# Editing an antibody Fv against a bacterial nucleotidyltransferase

The target is a bacterial nucleotidyltransferase: MERLKQRIALAKKALITLQELENEPESKVRRDASIQRFEYSFEAMWKLAKQYLNEIEGLDIGSPKGVIRACFQVNILTHAQAQQALTMADDRNLISHTYNEFLAEEIYGRIKDYQILMWDWLNQLAKSLDRTQLPPK

The starting Fv, with heavy (HC) and light (LC) chains each numbered sequentially: VH: QITLKESGPTLVKPTQTLTLTCTFSGFSLSDDDVFVSWIRQPPGKALEWLASIWSDGLKFNNPSLKSRLTVTKDTSKNQVVLTMTNMDPVDTATYYCARSDDGKKKIFVFDVWGQGTLVTVSS VL: DIQMTQSPSSLSTSVGDRVTITCRASQGISNSLAWYQQKPGKAPKLLIYAASSLESGVASRFSGSGSGTDFTFTISSLQPEDVATYFCQQNDRSPLTFGQGTKLEIK

Predicted structure:
Amino acid sequence: MERLKQRIALAKKALITLQELENEPESKVRRDASIQRFEYSFEAMWKLAKQYLNEIEGLDIGSPKGVIRACFQVNILTHAQAQQALTMADDRNLISHTYNEFLAEEIYGRIKDYQILMWDWLNQLAKSLDRTQLPPK
Amino acid sequence: QITLKESGPTLVKPTQTLTLTCTFSGFSLSDDDVFVSWIRQPPGKALEWLASIWSDGLKFNNPSLKSRLTVTKDTSKNQVVLTMTNMDPVDTATYYCARSDDGKKKIFVFDVWGQGTLVTVSS
Amino acid sequence: DIQMTQSPSSLSTSVGDRVTITCRASQGISNSLAWYQQKPGKAPKLLIYAASSLESGVASRFSGSGSGTDFTFTISSLQPEDVATYFCQQNDRSPLTFGQGTKLEIK
């Protein structure tokens, strides 16, 4: 329970840094910063979901796509959200293994939608945690 | 060409364990986005989703049957196996295996089905 | 669980007629609905996903519409080979659930 609350706080902090870039003028520097902040926001987000699935659902899942699929199965994500989240995981993987200006522009064009998705995902996990009222384990 | 085929016993006595094998070709469970599911149809009734399994071993069972179902895979043989314990006459149904591809905007939509196998549970 | 209710349960009509089948979800499922065709003695075949997207290789006389709780499946001009049972399926949330089907026959 305390670990899960800590991960919620970490994911919120990461998402706030990504959102703050909306106050910057468009530039190559803002794009590259947005991609970096997207990377660690995604990492924080799927690790939060992994922890939730382990503590609340008893599932031990070692991959981002597996976590996304499980979140659909336990009704944290809808079909549309899970589909978008799987695409988001693909983009995160592309960043880690391949860099070029074309890919950077394509991914940057989707980051706002991914930010909204990750906020919705975090809020749904937090809401589900409160609703379960599970004692600390 | 993608195909799936169910095999196993067609007659089972009450309380026995049913084991069905889905053998498929034209795709592999080594693909991250593809999964195989078991779905049954009792005579004259709606289809019922039973279980799903992915390449990484992630699996989900219908909660109404959770303790009775085991799903496993053998990726090298292109097989998925369903085991269902304590069979009852109400479990008489046609059993299908089916494929889904999450990478094509069809999450949990079954785009290719096996022909099905009728399993009768009778004393 | 989300219950899927189809109507009518059966339908008999003539070649060339427009066919309409409805599916209702017990709660909102956005557009997360698929339609299947099942001919006698055969496995279901996917026709439509995401409420209105036609699966590759499926005839254009088949269409789907709706969102939320109310969905419609249409055959614009019935053909003899369309004799089958038609099922809806929601994939918005687990467990996945199916309608009980609509049996379509030709007079």

All structures, and all judgments of whether an edit strengthens, weakens or maintains binding, are computed rather than measured.

## The helix bearing Arg69, Phe72 and Gln73

Round 1 makes HC D102E in CDR-H3, where the aspartate forms a salt bridge with target Arg69 and rests against target Leu86. Per the model, binding moves upward, and this variant becomes the reference, the design on which new edits are made and judged. The longer glutamate keeps the salt bridge but leaves Leu86, while HC Asp33 loses its own bridge to Arg69. These contacts do not explain the gain.

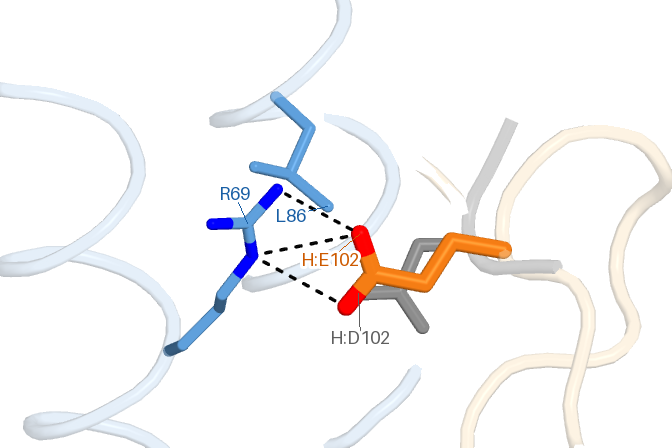
HC D102E, with the old side chain gray, the new one orange, and target Arg69 and Leu86 blue. In every panel, a dashed line is a polar contact in that particular model; some don't hold up in repeat predictions, and the text doesn't count them.

Round 2 combines HC F60L + LC S94R. HC Phe60, in CDR-H2, lies against target Leu59, Ala70 and Gln73, while LC Ser94, in CDR-L3, hydrogen-bonds to Gln73 and, through its backbone, to Asn75. When the pair is modeled, the complex is greatly destabilized, so the reference stays. The variant cannot be placed reliably on the target. Lost aromatic surface or crowding by arginine could be responsible.

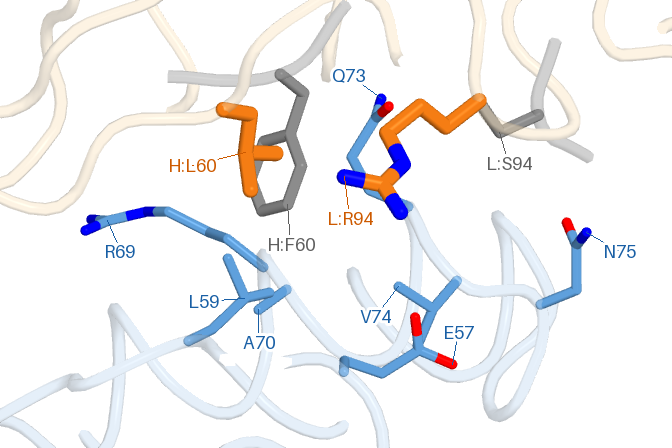
HC F60L + LC S94R near target Ala70, Gln73 and Asn75.

Round 3 tries HC W54Q, replacing a CDR-H2 tryptophan that lies against target Arg69. The predicted interaction suffers badly, and the edit is dropped. No dependable binding arrangement emerges. An indole ring offers arginine a broad, electron-rich face, which glutamine probably cannot replace.

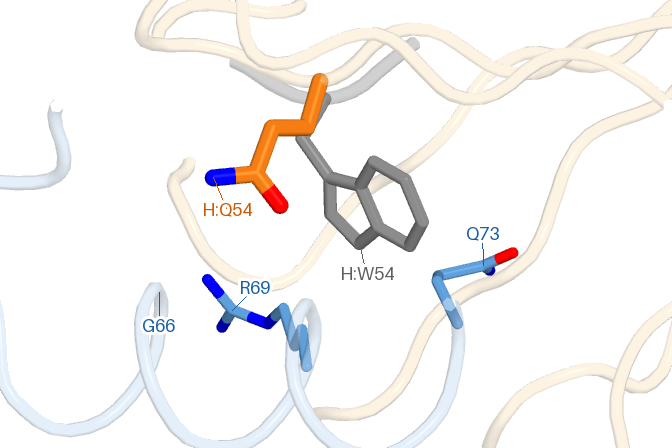
HC W54Q near target Gly66, Arg69 and Gln73.

Round 4 makes HC F108L in CDR-H3, where the phenylalanine meets target Phe72. Once it is introduced, the Fv is predicted to bind neither more tightly nor more weakly, and the reference stands. Leucine still meets Phe72, now joined by HC Ile107, suggesting that this contact does not require a ring.

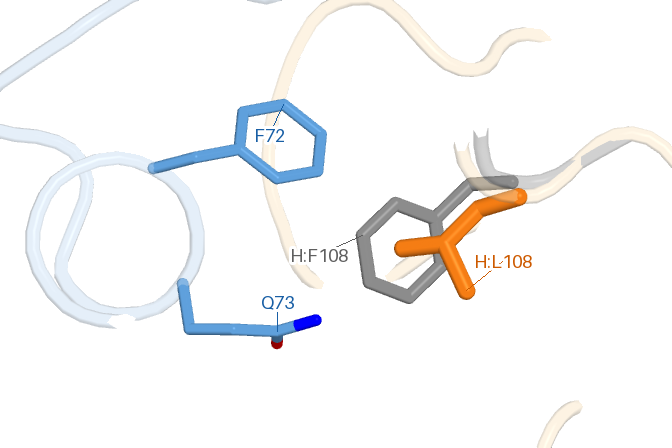
HC F108L beside target Phe72 and Gln73.

## His79 and the neighboring surface

Round 5 pairs HC E102D + LC N91I. HC Glu102 bridges to target Arg69, and LC Asn91, in CDR-L3, only grazes target Phe72 and His79. The pair is predicted to leave binding essentially unchanged and is not kept. The Leu86 contact and the bridge from HC Asp33 to Arg69 return, and isoleucine settles against His79. The two arrangements may simply be comparable.

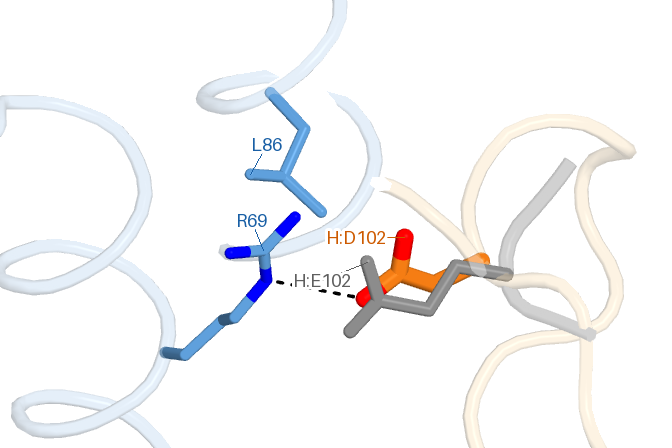
HC E102D beside target Arg69 and Leu86.

Round 6 introduces HC I107L + LC D92Y. HC Ile107, in CDR-H3, touches target His79, Gln83 and Leu86, while LC Asp92, in CDR-L3, shares a backbone-to-backbone hydrogen bond with His79. Modeled binding moves upward, and both edits enter the reference.

HC Leu107 stays against His79 and makes backbone hydrogen bonds to it and Gln83. LC Tyr92 keeps the existing backbone bond and adds contact with target Thr78. Nearby, the HC Glu102 backbone bonds to Gln83, and LC Arg93 to the backbone of target Asn75. Both loops plausibly seat better, though neither edit can be credited alone.

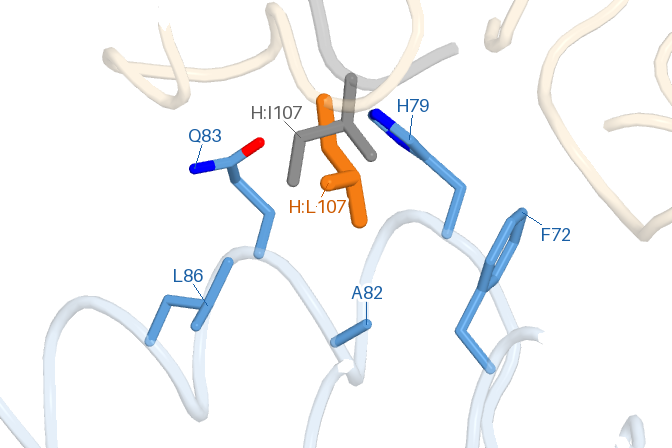
HC I107L among target His79, Gln83 and Leu86.

Round 7 makes HC F108Y + LC N91I. HC Phe108 contacts target Phe72, and LC Asn91 now both touches and hydrogen-bonds to His79. When these edits are modeled, the complex is stabilized, and both are carried forward. Tyrosine retains Phe72 and adds a hydrogen bond to target Gln73, isoleucine stays against His79, and LC Ser94 gains contact with Phe72. The added hydroxyl may suit a site where polar and aromatic residues adjoin, but its effect is not isolated.

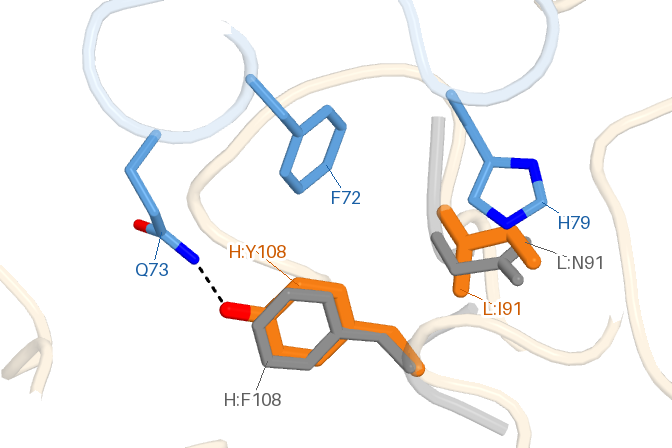
HC F108Y + LC N91I with target Phe72, Gln73 and His79.

## CDR-H2 and the CDR3 loops

Round 8 combines HC D56E + LC L96V. HC Asp56, in CDR-H2, forms a salt bridge with target Arg69, and LC Leu96, in CDR-L3, leans on target Phe72. With these edits, the Fv becomes a tighter predicted binder and the new reference. Yet glutamate finds no lasting partner on the target, and the shorter valine only brushes Phe72. The contacts leave this improvement unexplained.

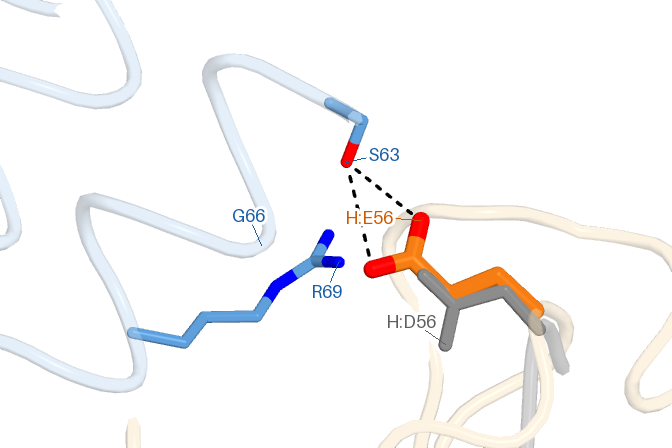
HC D56E near target Ser63, Gly66 and Arg69.

Round 9 tries HC W54Y + HC K105H. HC Trp54 lies against target Arg69, and HC Lys105, in CDR-H3, against Gln83. The pair is predicted to weaken binding and is set aside. Tyrosine still meets Arg69, whereas histidine hardly reaches target Gln83 and Thr87. The smaller ring at HC 54, the shorter reach at HC 105, or both could account for the loss.

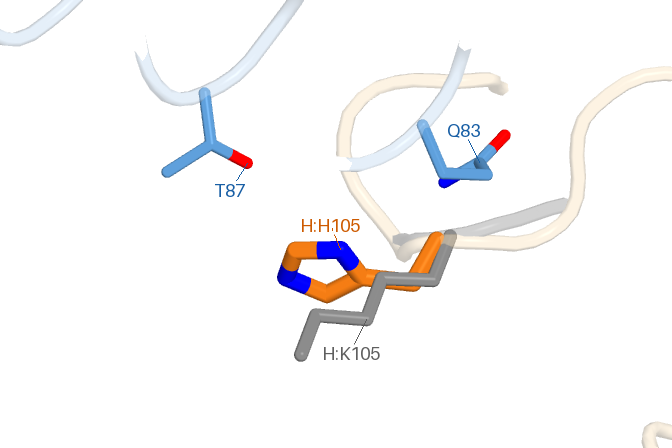
HC K105H near target Gln83 and Thr87.

Round 10 makes HC W54Q + LC R93L. The tryptophan contacts target Arg69, while LC Arg93, in CDR-L3, touches Asn75 and hydrogen-bonds to its backbone. The computed interaction suffers severely, and neither edit is kept. Glutamine touches Arg69, but HC Asp32 loses its salt bridge there. Leucine contacts target Asn75 and Thr78 without the hydrogen bond. Given round 3, losing the tryptophan could suffice, so the effect of LC R93L remains uncertain.

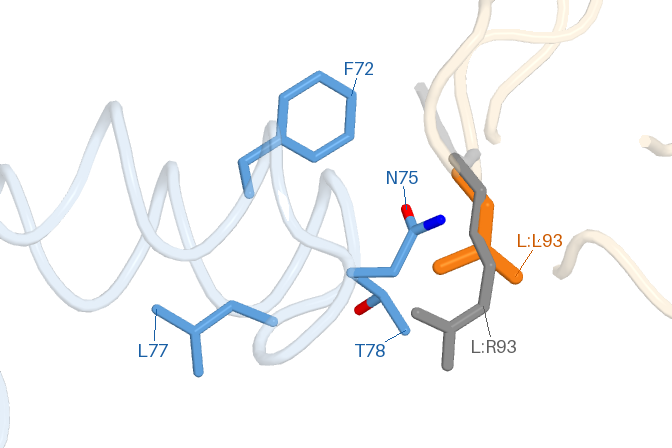
LC R93L near target Asn75, Leu77 and Thr78.

Round 11 introduces HC W54G + HC L107S, replacing the tryptophan on target Arg69 and the leucine whose backbone bonds to His79 and Gln83. Per the model, binding moves sharply downward, and the reference holds. Glycine makes no persistent contact, although HC Phe35 and HC Glu102 now rest against Arg69. Serine preserves the His79 contacts and hydrogen-bonds to Gln83, while HC Glu102 loses its backbone bond to Gln83. The missing indole is a likely cause, though serine may contribute.

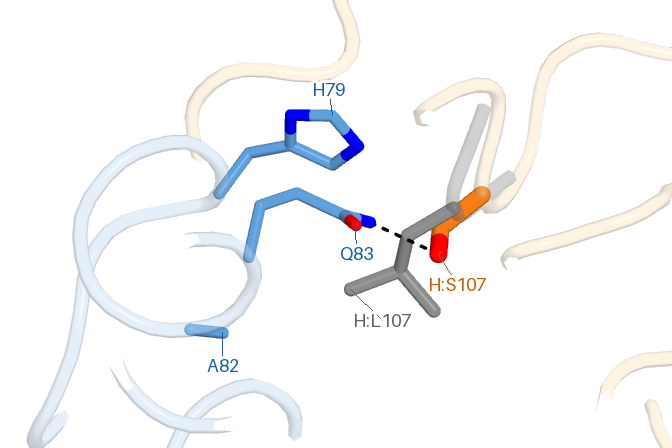
HC L107S beside target His79, Ala82 and Gln83.

## Polar contacts at Arg69 and Gln73

Round 12 makes HC E102D alone. In this reference, the glutamate bridges to target Arg69, touches Leu86 and bonds through its backbone to Gln83. The modeled complex is essentially unaffected, so glutamate stays. Aspartate keeps all these contacts, while HC Asp33 regains its bridge to Arg69 and HC Leu107 reaches target Phe72. Despite round 1, either acid appears to serve in this background.

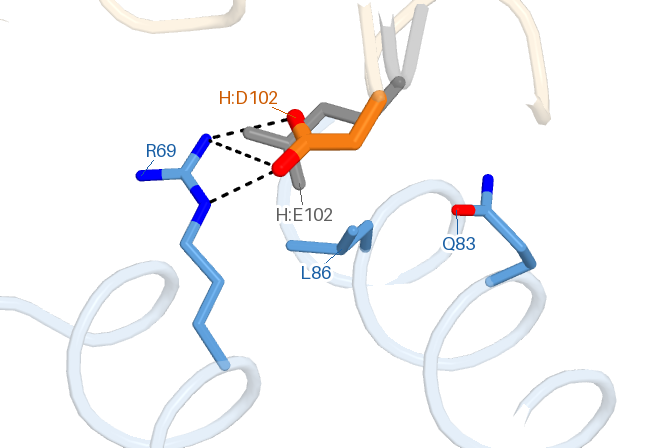
HC E102D with target Arg69, Gln83 and Leu86.

Round 13 pairs HC F60I + LC S94L. HC Phe60 spans target Arg69, Ala70 and Gln73, and LC Ser94 touches Phe72 and hydrogen-bonds to Gln73 and Asn75. Once edited, the Fv is predicted to be a much weaker binder, and the pair is discarded.

Isoleucine reaches only Gln73, and leucine touches Phe72 and Gln73 without serine's hydrogen bonds. HC Tyr108 loses its bond to Gln73 and LC Tyr92 its hold on Thr78 and His79, although HC Asp32 gains a bridge to target Lys65. As in round 2, removing the ring and enlarging the serine come together, and either could unseat neighboring contacts.

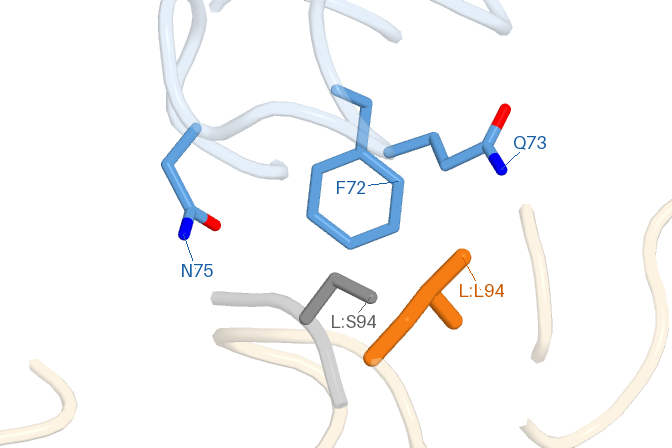
LC S94L beside target Phe72, Gln73 and Asn75.

Round 14 combines HC E56Y + HC E102A. HC Glu56 has no stable target contact, whereas HC Glu102 engages target Arg69, Gln83 and Leu86. The pair is predicted to weaken binding greatly and is not adopted. Tyrosine touches target Gly66, while alanine gives up the salt bridge and merely skims Gln83 and Leu86. Arg69 also loses its bridge to HC Asp32 and its contact with HC Leu58, though it gains a bridge to HC Asp33. Removing the acid at HC 102 is a plausible cause, but the tyrosine may share responsibility.

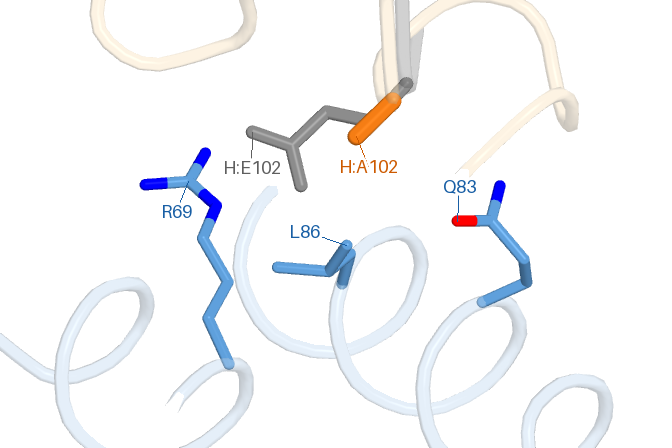
HC E102A near target Arg69, Gln83 and Leu86.

## The whole interface

The best design is the reference from round 8, predicted to bind far better than the start. It carries HC D56E + D102E + I107L + F108Y and LC N91I + D92Y + L96V.

Its sequence: VH: QITLKESGPTLVKPTQTLTLTCTFSGFSLSDDDVFVSWIRQPPGKALEWLASIWSEGLKFNNPSLKSRLTVTKDTSKNQVVLTMTNMDPVDTATYYCARSDEGKKKLYVFDVWGQGTLVTVSS VL: DIQMTQSPSSLSTSVGDRVTITCRASQGISNSLAWYQQKPGKAPKLLIYAASSLESGVASRFSGSGSGTDFTFTISSLQPEDVATYFCQQIYRSPVTFGQGTKLEIK

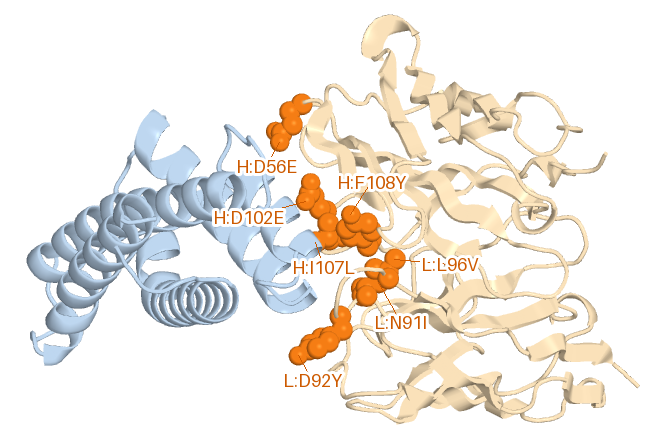
The final complex, with the target pale blue, the Fv pale orange, and side chains that differ from the start as orange spheres.

Around target Arg69, the predictions favor tryptophan at HC 54 and an acid at HC 102, supported by HC Asp32 and HC Leu58, with HC Asp33 pairing with target Lys65. At target Phe72 and Gln73, they favor phenylalanine at HC 60, a small hydrogen-bonding serine at LC 94, and tyrosine at HC 108 together with isoleucine at LC 91. From target Thr78 to Gln83, they favor HC Leu107 with LC Tyr92, which combine side-chain packing with backbone hydrogen bonds. They also prefer HC Glu56 with LC Val96, for reasons the contacts do not reveal.

The predictions argue most directly against replacing HC Trp54, since every variant lacking it fares worse. On the evidence of paired edits only, they also disfavor an aliphatic residue at HC 60 alongside a bulky one at LC 94, and giving up the acids at HC 56 and HC 102 together.